Scientist: The target is UPF0223 protein H5S41_05740: MNSQNYSYPLDPSWTTKEMEQVIAMFRAVEDAYEVGIDRSKILDCYRTFKQVVPSKAEEKQLGREFEKSSGYVLYQVVKAAQESSDKKIKMVGREND

The starting antibody Fv, with its heavy chain (HC) and light chain (LC) each numbered sequentially, is: VH: EVQLVESGGSVVQPGRALRLSCAASGITFSSYLMYWVRQAPGKGLEWLGYITAVLGTTYYADSVKGRFTISRDNSKNTLYLQMNSLRIEDTAVYYCAKGQRVSGEGYNQIEVWGQGTTVTVSS VL: QSVLTQPRSVSGSPGQSVTISCTGTSSVDIDDDLVSWYQQHPGKAPKFMIYDDSKRASGVPDRFSGSKSGNTASLIISGLQAEDEADYYCSSYMSDMKLVFGGGTQLTVL

Computed backbone of the complex, before any changes:
Amino acid sequence: MNSQNYSYPLDPSWTTKEMEQVIAMFRAVEDAYEVGIDRSKILDCYRTFKQVVPSKAEEKQLGREFEKSSGYVLYQVVKAAQESSDKKIKMVGREND
Amino acid sequence: EVQLVESGGSVVQPGRALRLSCAASGITFSSYLMYWVRQAPGKGLEWLGYITAVLGTTYYADSVKGRFTISRDNSKNTLYLQMNSLRIEDTAVYYCAKGQRVSGEGYNQIEVWGQGTTVTVSS
Amino acid sequence: QSVLTQPRSVSGSPGQSVTISCTGTSSVDIDDDLVSWYQQHPGKAPKFMIYDDSKRASGVPDRFSGSKSGNTASLIISGLQAEDEADYYCSSYMSDMKLVFGGGTQLTVL
């Protein structure tokens, strides 16, 4: 977890550019939980991510794999960015965290 | 009580390498964004970089990118700064610092600072 | 060369109020950024004072307040006390995921 063992969910059939676009999406998801990130960046990353992963089923599968390894939820980050009018998005835990 | 203790500062010649450590206690280290910041004598604060808690993603100031590497070992509650190709202008007090908790409120929050370790680059 | 400009020094007498400004340069607009403030006494590590433009960190007295209007953030210290004599730094979390500090302001309490 805290070393080189952590990895993004990747498909070896993707080109280098496609891998970078998928990694950028999951990096934005992490940034939303850990640092905070511009809403527009999340949405831009999601747009390019959907060009690589147009299937909802595959998106959900990748999101579950990332959540299992990182604890971060792709769906919730994208939903927060789509529903918010704020410039920046920070995912905040529940009151009893 | 959160405590951050830097170590490894010394006097070194230009071109040499040095590794700084920061031991953390009183927190669940694996839950926090961690920073390095330096302050040259008589100068202001300079952010050097940070490392994320889960993925270990690093971000660097342009002034040190390519020469400095931030890493962490969550099993040892320790943050590291590997400094290569040291220059006279790298002379400073180096602070490690704890940011906000994962899923905590706030952005860009350097919440707790260590006391610093001094690096002097001199020929 | 900081992208955040602070006055080099300000001064005030005990009991007075002072304002320390922090302004983005022509290449930086902090209106959409989140600004924090740090206090540093000589020989000591910085102390976390203000975050999210205006929220006080735990244990910081009410006489410290922060605000931001347009491209300028302000730290306001009312009821100045001798122990407030220190250096003050603003910081901004930039859209490129980087952090920057202002050059610092030395507050002298006369």

Colleague: None of these binders has been made or tested, so every structure and binding effect is a prediction.

Scientist: The first trial combines HC L33I and Y50N. Does it gain or lose affinity against the starting template?

Colleague: It loses a great deal of predicted affinity. Both original side chains rest against target V35, and the variant has no reliable pose. Reshaping one and making the other small and polar may remove that valine's hydrophobic cover.

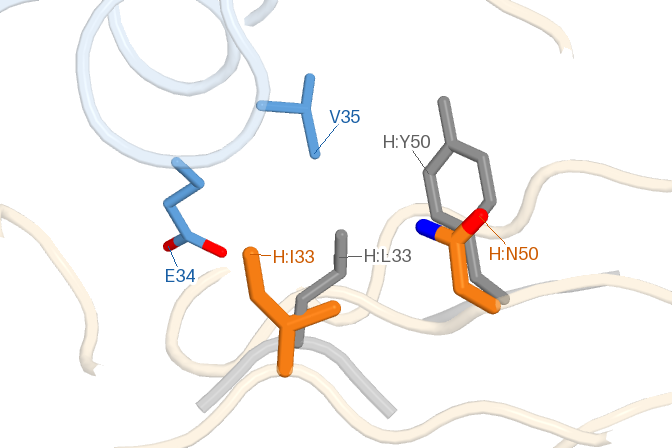
HC L33I and Y50N near target E34 and V35, with old side chains gray, new ones orange and target residues blue. Only one of the repeated predictions is pictured each time, with dashes for its possible hydrogen bonds; only those that persist from model to model count as bonds in the text.

Scientist: Would HC R101S with S103M bind better or worse than the template?

Colleague: Better, in the predictions, so this becomes the template. HC R101 only grazes target K90, whereas serine hydrogen-bonds to target N96. HC M103 keeps serine's backbone bond to target G93, drops the one to Y33, and lies against Y72, G93, R94 and N96. Its longer, nonpolar side chain may help, but either change could be responsible.

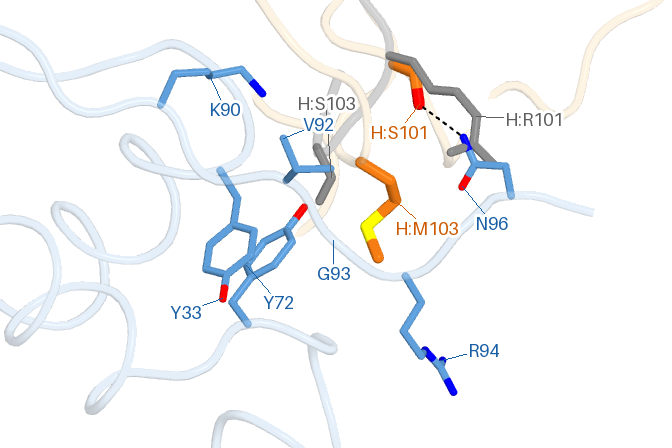
HC R101S and S103M with target Y72, K90, G93, R94 and N96.

Scientist: Is HC Y59L with LC D29K an upgrade or a downgrade?

Colleague: A predicted downgrade. HC Y59 touches and hydrogen-bonds to target D31, while leucine has no hydroxyl and makes no lasting contact. LC position 29 holds no steady contact either way, so I suspect the missing tyrosine.

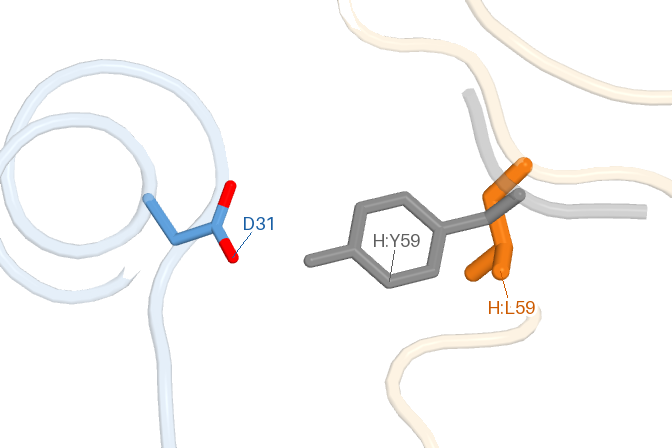
HC Y59L beside target D31.

Scientist: Does HC V54Q with L55R outperform the template?

Colleague: No, it is predicted to underperform badly, with no dependable pose. HC V54 sits against target S70 and Y72, and HC L55 against Y6, Y8, R27, E30 and F66. That aromatic-rich patch probably suits nonpolar side chains better than glutamine and arginine.

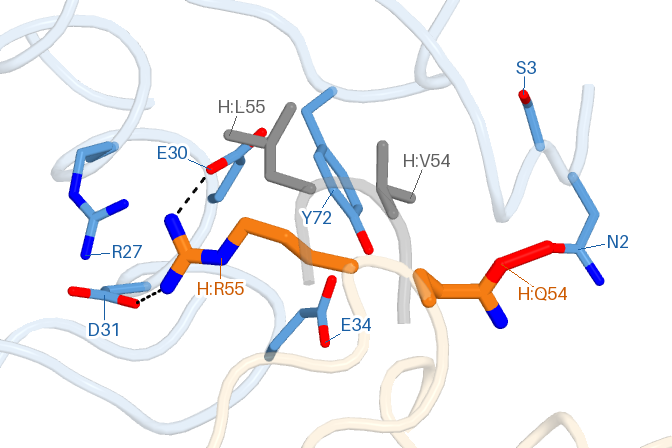
HC V54Q and L55R with target R27, E30, E34 and Y72.

Scientist: How would you describe the impact of HC V102H?

Colleague: Negative, by the predictions. Histidine keeps valine's contact with target E34 and adds packing and a hydrogen bond with Y72. However, HC L33 slips from target V35 to E34, HC V54 loses its backbone bond to E30, and HC L55 leaves R27. The bulkier ring may disturb the wider fit.

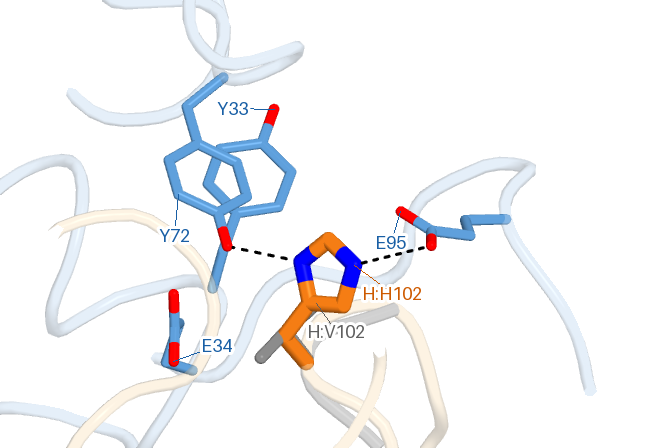
HC V102H with target Y33, E34, Y72 and E95.

Scientist: Does HC S31N with Y107F gain or lose affinity?

Colleague: It gains predicted affinity, and both changes carry forward. HC N31 reaches target N96, where serine has no stable contact. HC F107 keeps tyrosine's contacts with target K88 and K90 and trades V35 for G36 and I89, so the hydroxyl seems dispensable. LC D33 also gains a salt bridge to target K87 and contact with K88, and LC S95 hydrogen-bonds to D38. The credit can't be divided.

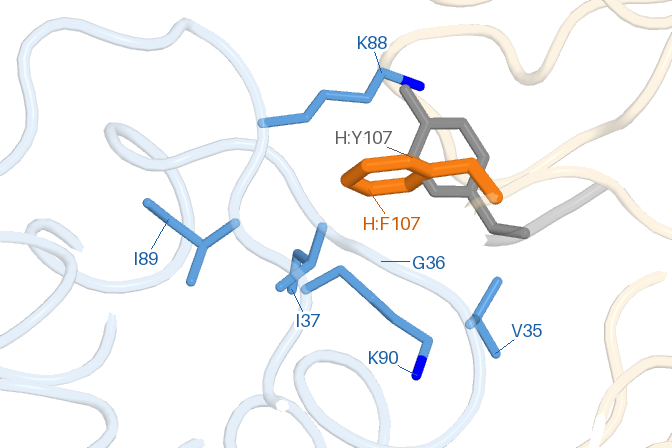
HC Y107F with target V35, G36, K88, I89 and K90.

Scientist: Would HC M103F bind better or worse?

Colleague: It is expected to bind worse. Phenylalanine keeps the contacts with target G93 and R94 and adds E95, but gives up methionine's hold on Y33 and Y72. A rigid ring may fit that spot less readily than a flexible chain.

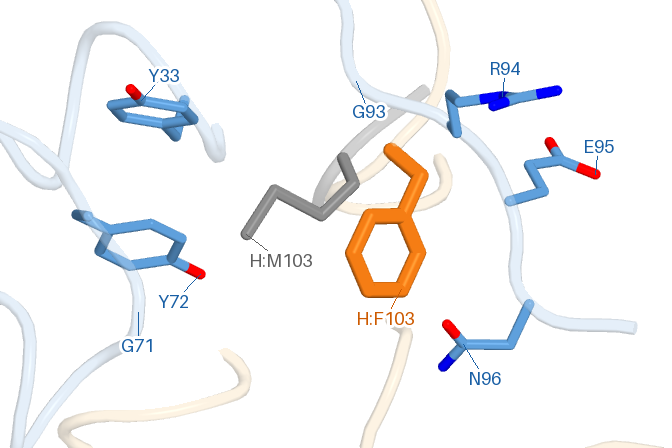
HC M103F with target Y33, Y72, G93, R94 and E95.

Scientist: Is HC V54L with LC Y93D an upgrade or a downgrade?

Colleague: A computed downgrade. HC L54 retains valine's contacts and adds target F66. LC position 93 exchanges packing on target V35 for a salt bridge to K88, while LC D33 stops resting on that lysine. Uncovering V35 may cost more than the bridge returns, though the leucine could contribute.

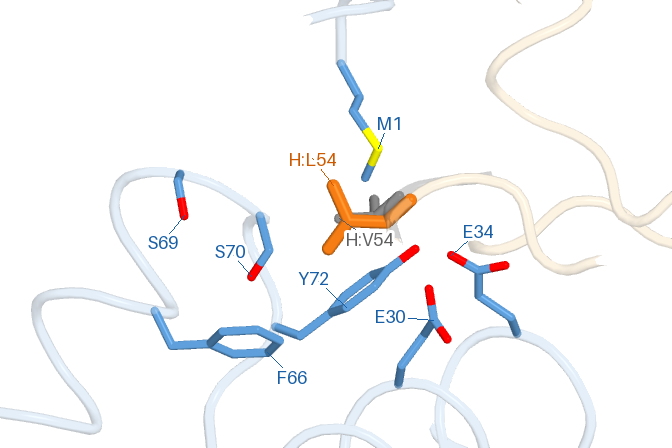
HC V54L with target E30, E34, F66, S70 and Y72.

Scientist: Does LC Y93S with M97L outperform the template?

Colleague: No, its predicted binding falls far short. LC S93 leaves target V35 and merely brushes K88. LC M97 spans target D31, V35 and I37, but leucine reaches only D31. HC L33 also comes off V35, so the hydrophobic cluster around that valine appears to unravel.

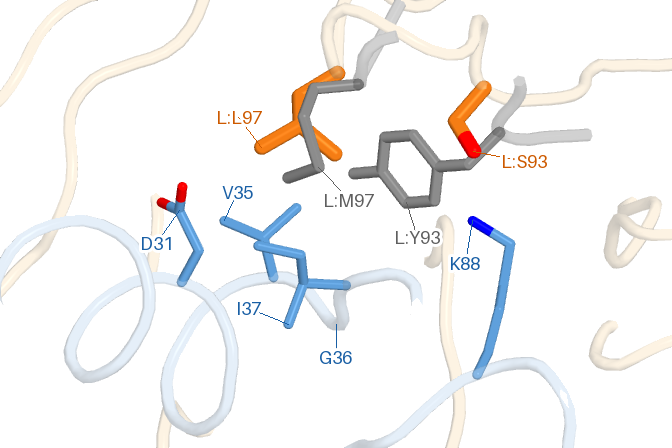
LC Y93S and M97L with target D31, V35, I37 and K88.

Scientist: What is the impact of HC Y59K?

Colleague: Strongly negative, in the predictions. Lysine might seem a natural partner for target D31, but the variant has no trustworthy pose. Positive charge apparently can't replace tyrosine's packing and hydrogen bond.

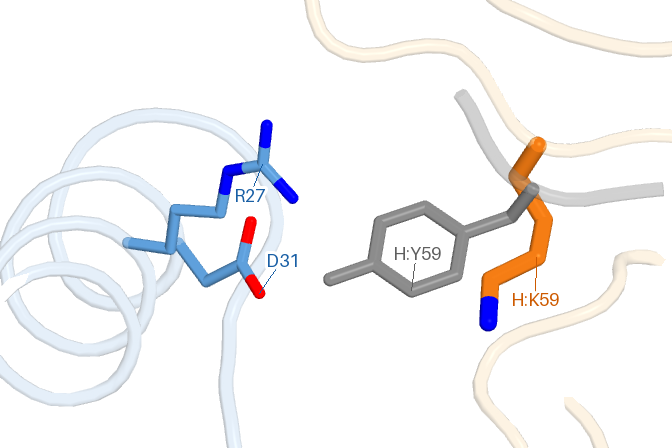
HC Y59K near target R27 and D31.

Scientist: Does HC L33F with G104S gain or lose affinity?

Colleague: Predicted affinity drops sharply, and no convincing pose emerges. In the template, HC L33 touches target V35 and the HC G104 backbone hydrogen-bonds to K90. Phenylalanine may crowd the valine, but this pair doesn't isolate the cause.

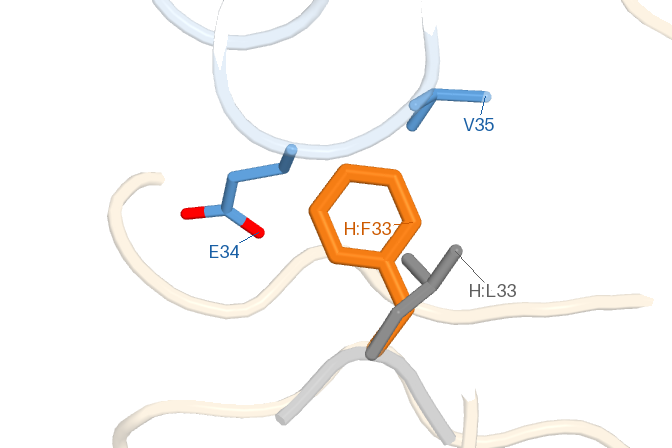
HC L33F, laid onto the earlier design's pose, near target E34 and V35.

Scientist: Would HC N31E bind better or worse?

Colleague: Worse, as modelled. Asparagine's contact with target N96 disappears, and glutamate finds no steady partner. Nearby target E95 may discourage another negative charge.

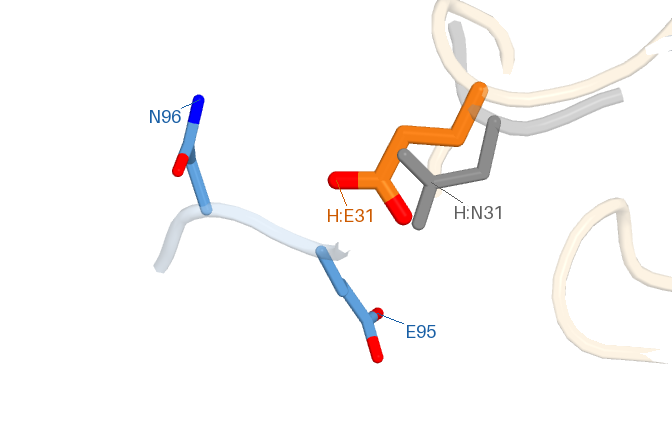
HC N31E near target E95 and N96.

Scientist: Is HC Y59H an upgrade or a downgrade?

Colleague: A large predicted downgrade. Histidine hardly reaches target D31, and the hydrogen bond is gone. Together with leucine and lysine, this suggests that the position needs tyrosine's long ring tipped with a hydroxyl.

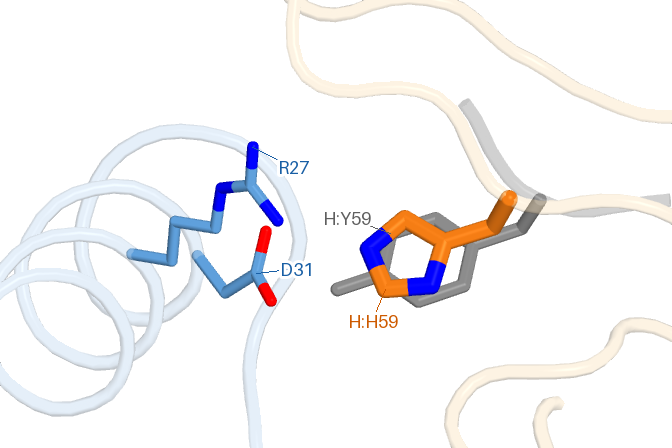
HC Y59H near target R27 and D31.

Scientist: Does HC T52I with LC Y93R outperform the template?

Colleague: No, it is computed to do far worse and has no reliable pose. HC T52 hydrogen-bonds to target E30 and touches E34, and isoleucine lacks its hydroxyl. Arginine puts a charge where LC Y93 covers target V35. Either could be damaging.

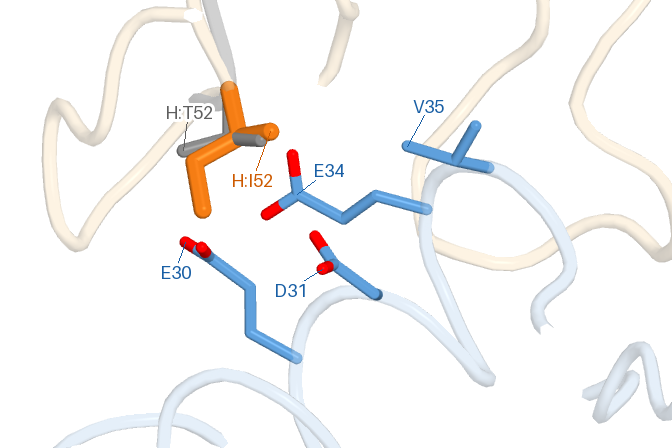
HC T52I, laid onto the earlier design's pose, with target E30, D31, E34 and V35.

Scientist: How would you describe the impact of HC G104T?

Colleague: Positive, by the predictions, making this the template. The backbone bond to target K90 persists. The backbone bond to target G93 passes from HC M103 to V102, and M103 comes off Y72 and G93. These contacts don't clearly explain the gain, though threonine may stiffen the loop. Since this position accepts a side chain, HC L33F looks the likelier problem in its pairing with G104S.

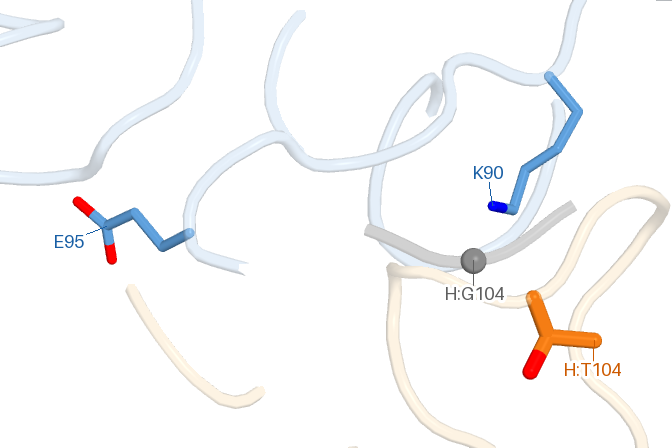
HC G104T with target K90 and E95.

Scientist: Does LC D33E gain or lose affinity?

Colleague: It loses predicted affinity. Both acids form a salt bridge with target K88, but the longer glutamate also approaches D38, which probably repels it. Elsewhere some contacts form, but HC Y50 leaves target V35 and HC V54 loses its backbone bond to E30.

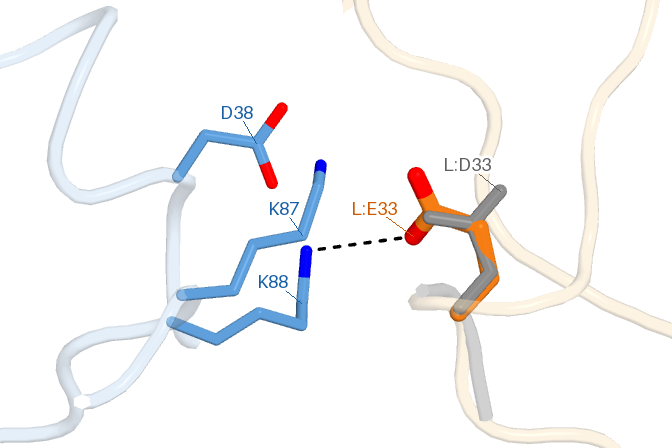
LC D33E with target D38, K87 and K88, the old binder laid onto the new pose.

Scientist: Would HC G56E with N108S bind better or worse?

Colleague: Much worse, the predictions say. HC position 56 only skims target E30 either way, but glutamate brings a like charge there. HC S108 keeps the backbone bond to target V35 and loses asparagine's hydrogen bond to the E34 backbone. Both changes could contribute.

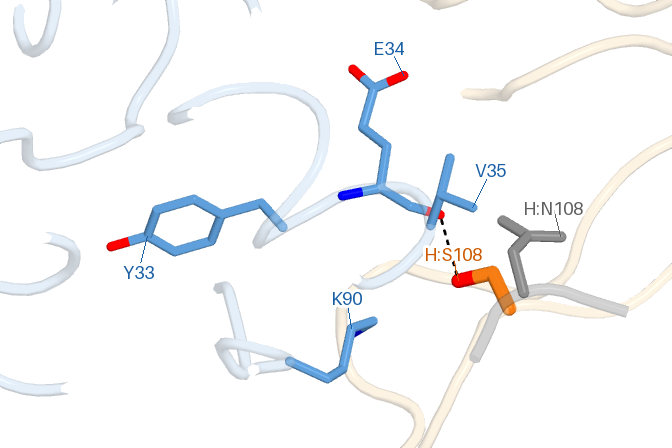
HC N108S with target Y33, E34, V35 and K90.

Scientist: Which design is best overall?

Colleague: The one carrying HC S31N, R101S, S103M, G104T and Y107F. It is predicted to bind far better than the start, with moderate confidence in its interface. Its sequence is: VH: EVQLVESGGSVVQPGRALRLSCAASGITFSNYLMYWVRQAPGKGLEWLGYITAVLGTTYYADSVKGRFTISRDNSKNTLYLQMNSLRIEDTAVYYCAKGQSVMTEGFNQIEVWGQGTTVTVSS VL: QSVLTQPRSVSGSPGQSVTISCTGTSSVDIDDDLVSWYQQHPGKAPKFMIYDDSKRASGVPDRFSGSKSGNTASLIISGLQAEDEADYYCSSYMSDMKLVFGGGTQLTVL

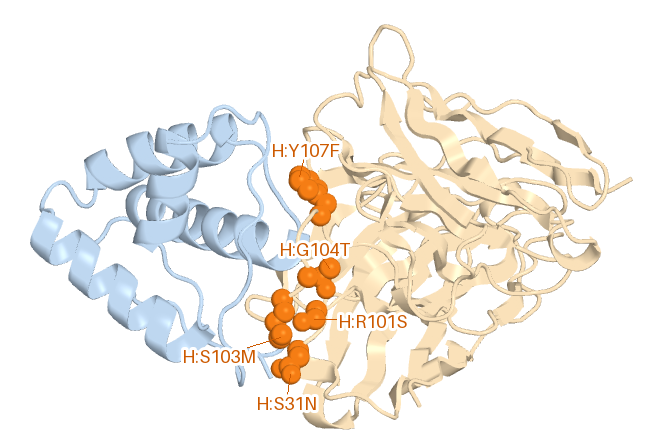
The final complex, with the target pale blue, the binder pale orange and side chains that differ from the start as orange spheres.

Scientist: So what does this target want from a binder?

Colleague: The predictions favor hydrophobic cover around target V35 from HC Y50 and F107 and LC Y93 and M97, with HC L33 alongside at target E34. They also favor nonpolar HC V54 and L55 against the patch containing target Y8, F66 and Y72.

The acidic helix face pairs with neutral hydrogen-bond donors: HC T52 and T57 for target E30, HC Y59 for D31, and HC N108 for the E34 backbone. Target K88 suits a short acid at LC 33.

The gains come mostly through changes in the HC CDR3 loop, where V102 and T104 make backbone bonds to target K90 and V102 another to G93. HC N31, S101 and M103 carry forward, though their direct contacts don't persist in the final model.

The predictions argue against replacing HC Y59, putting histidine at HC 102 or phenylalanine at HC 103, and bringing acids near target acids. On evidence from paired changes, they also disfavor polar or charged replacements in either hydrophobic patch.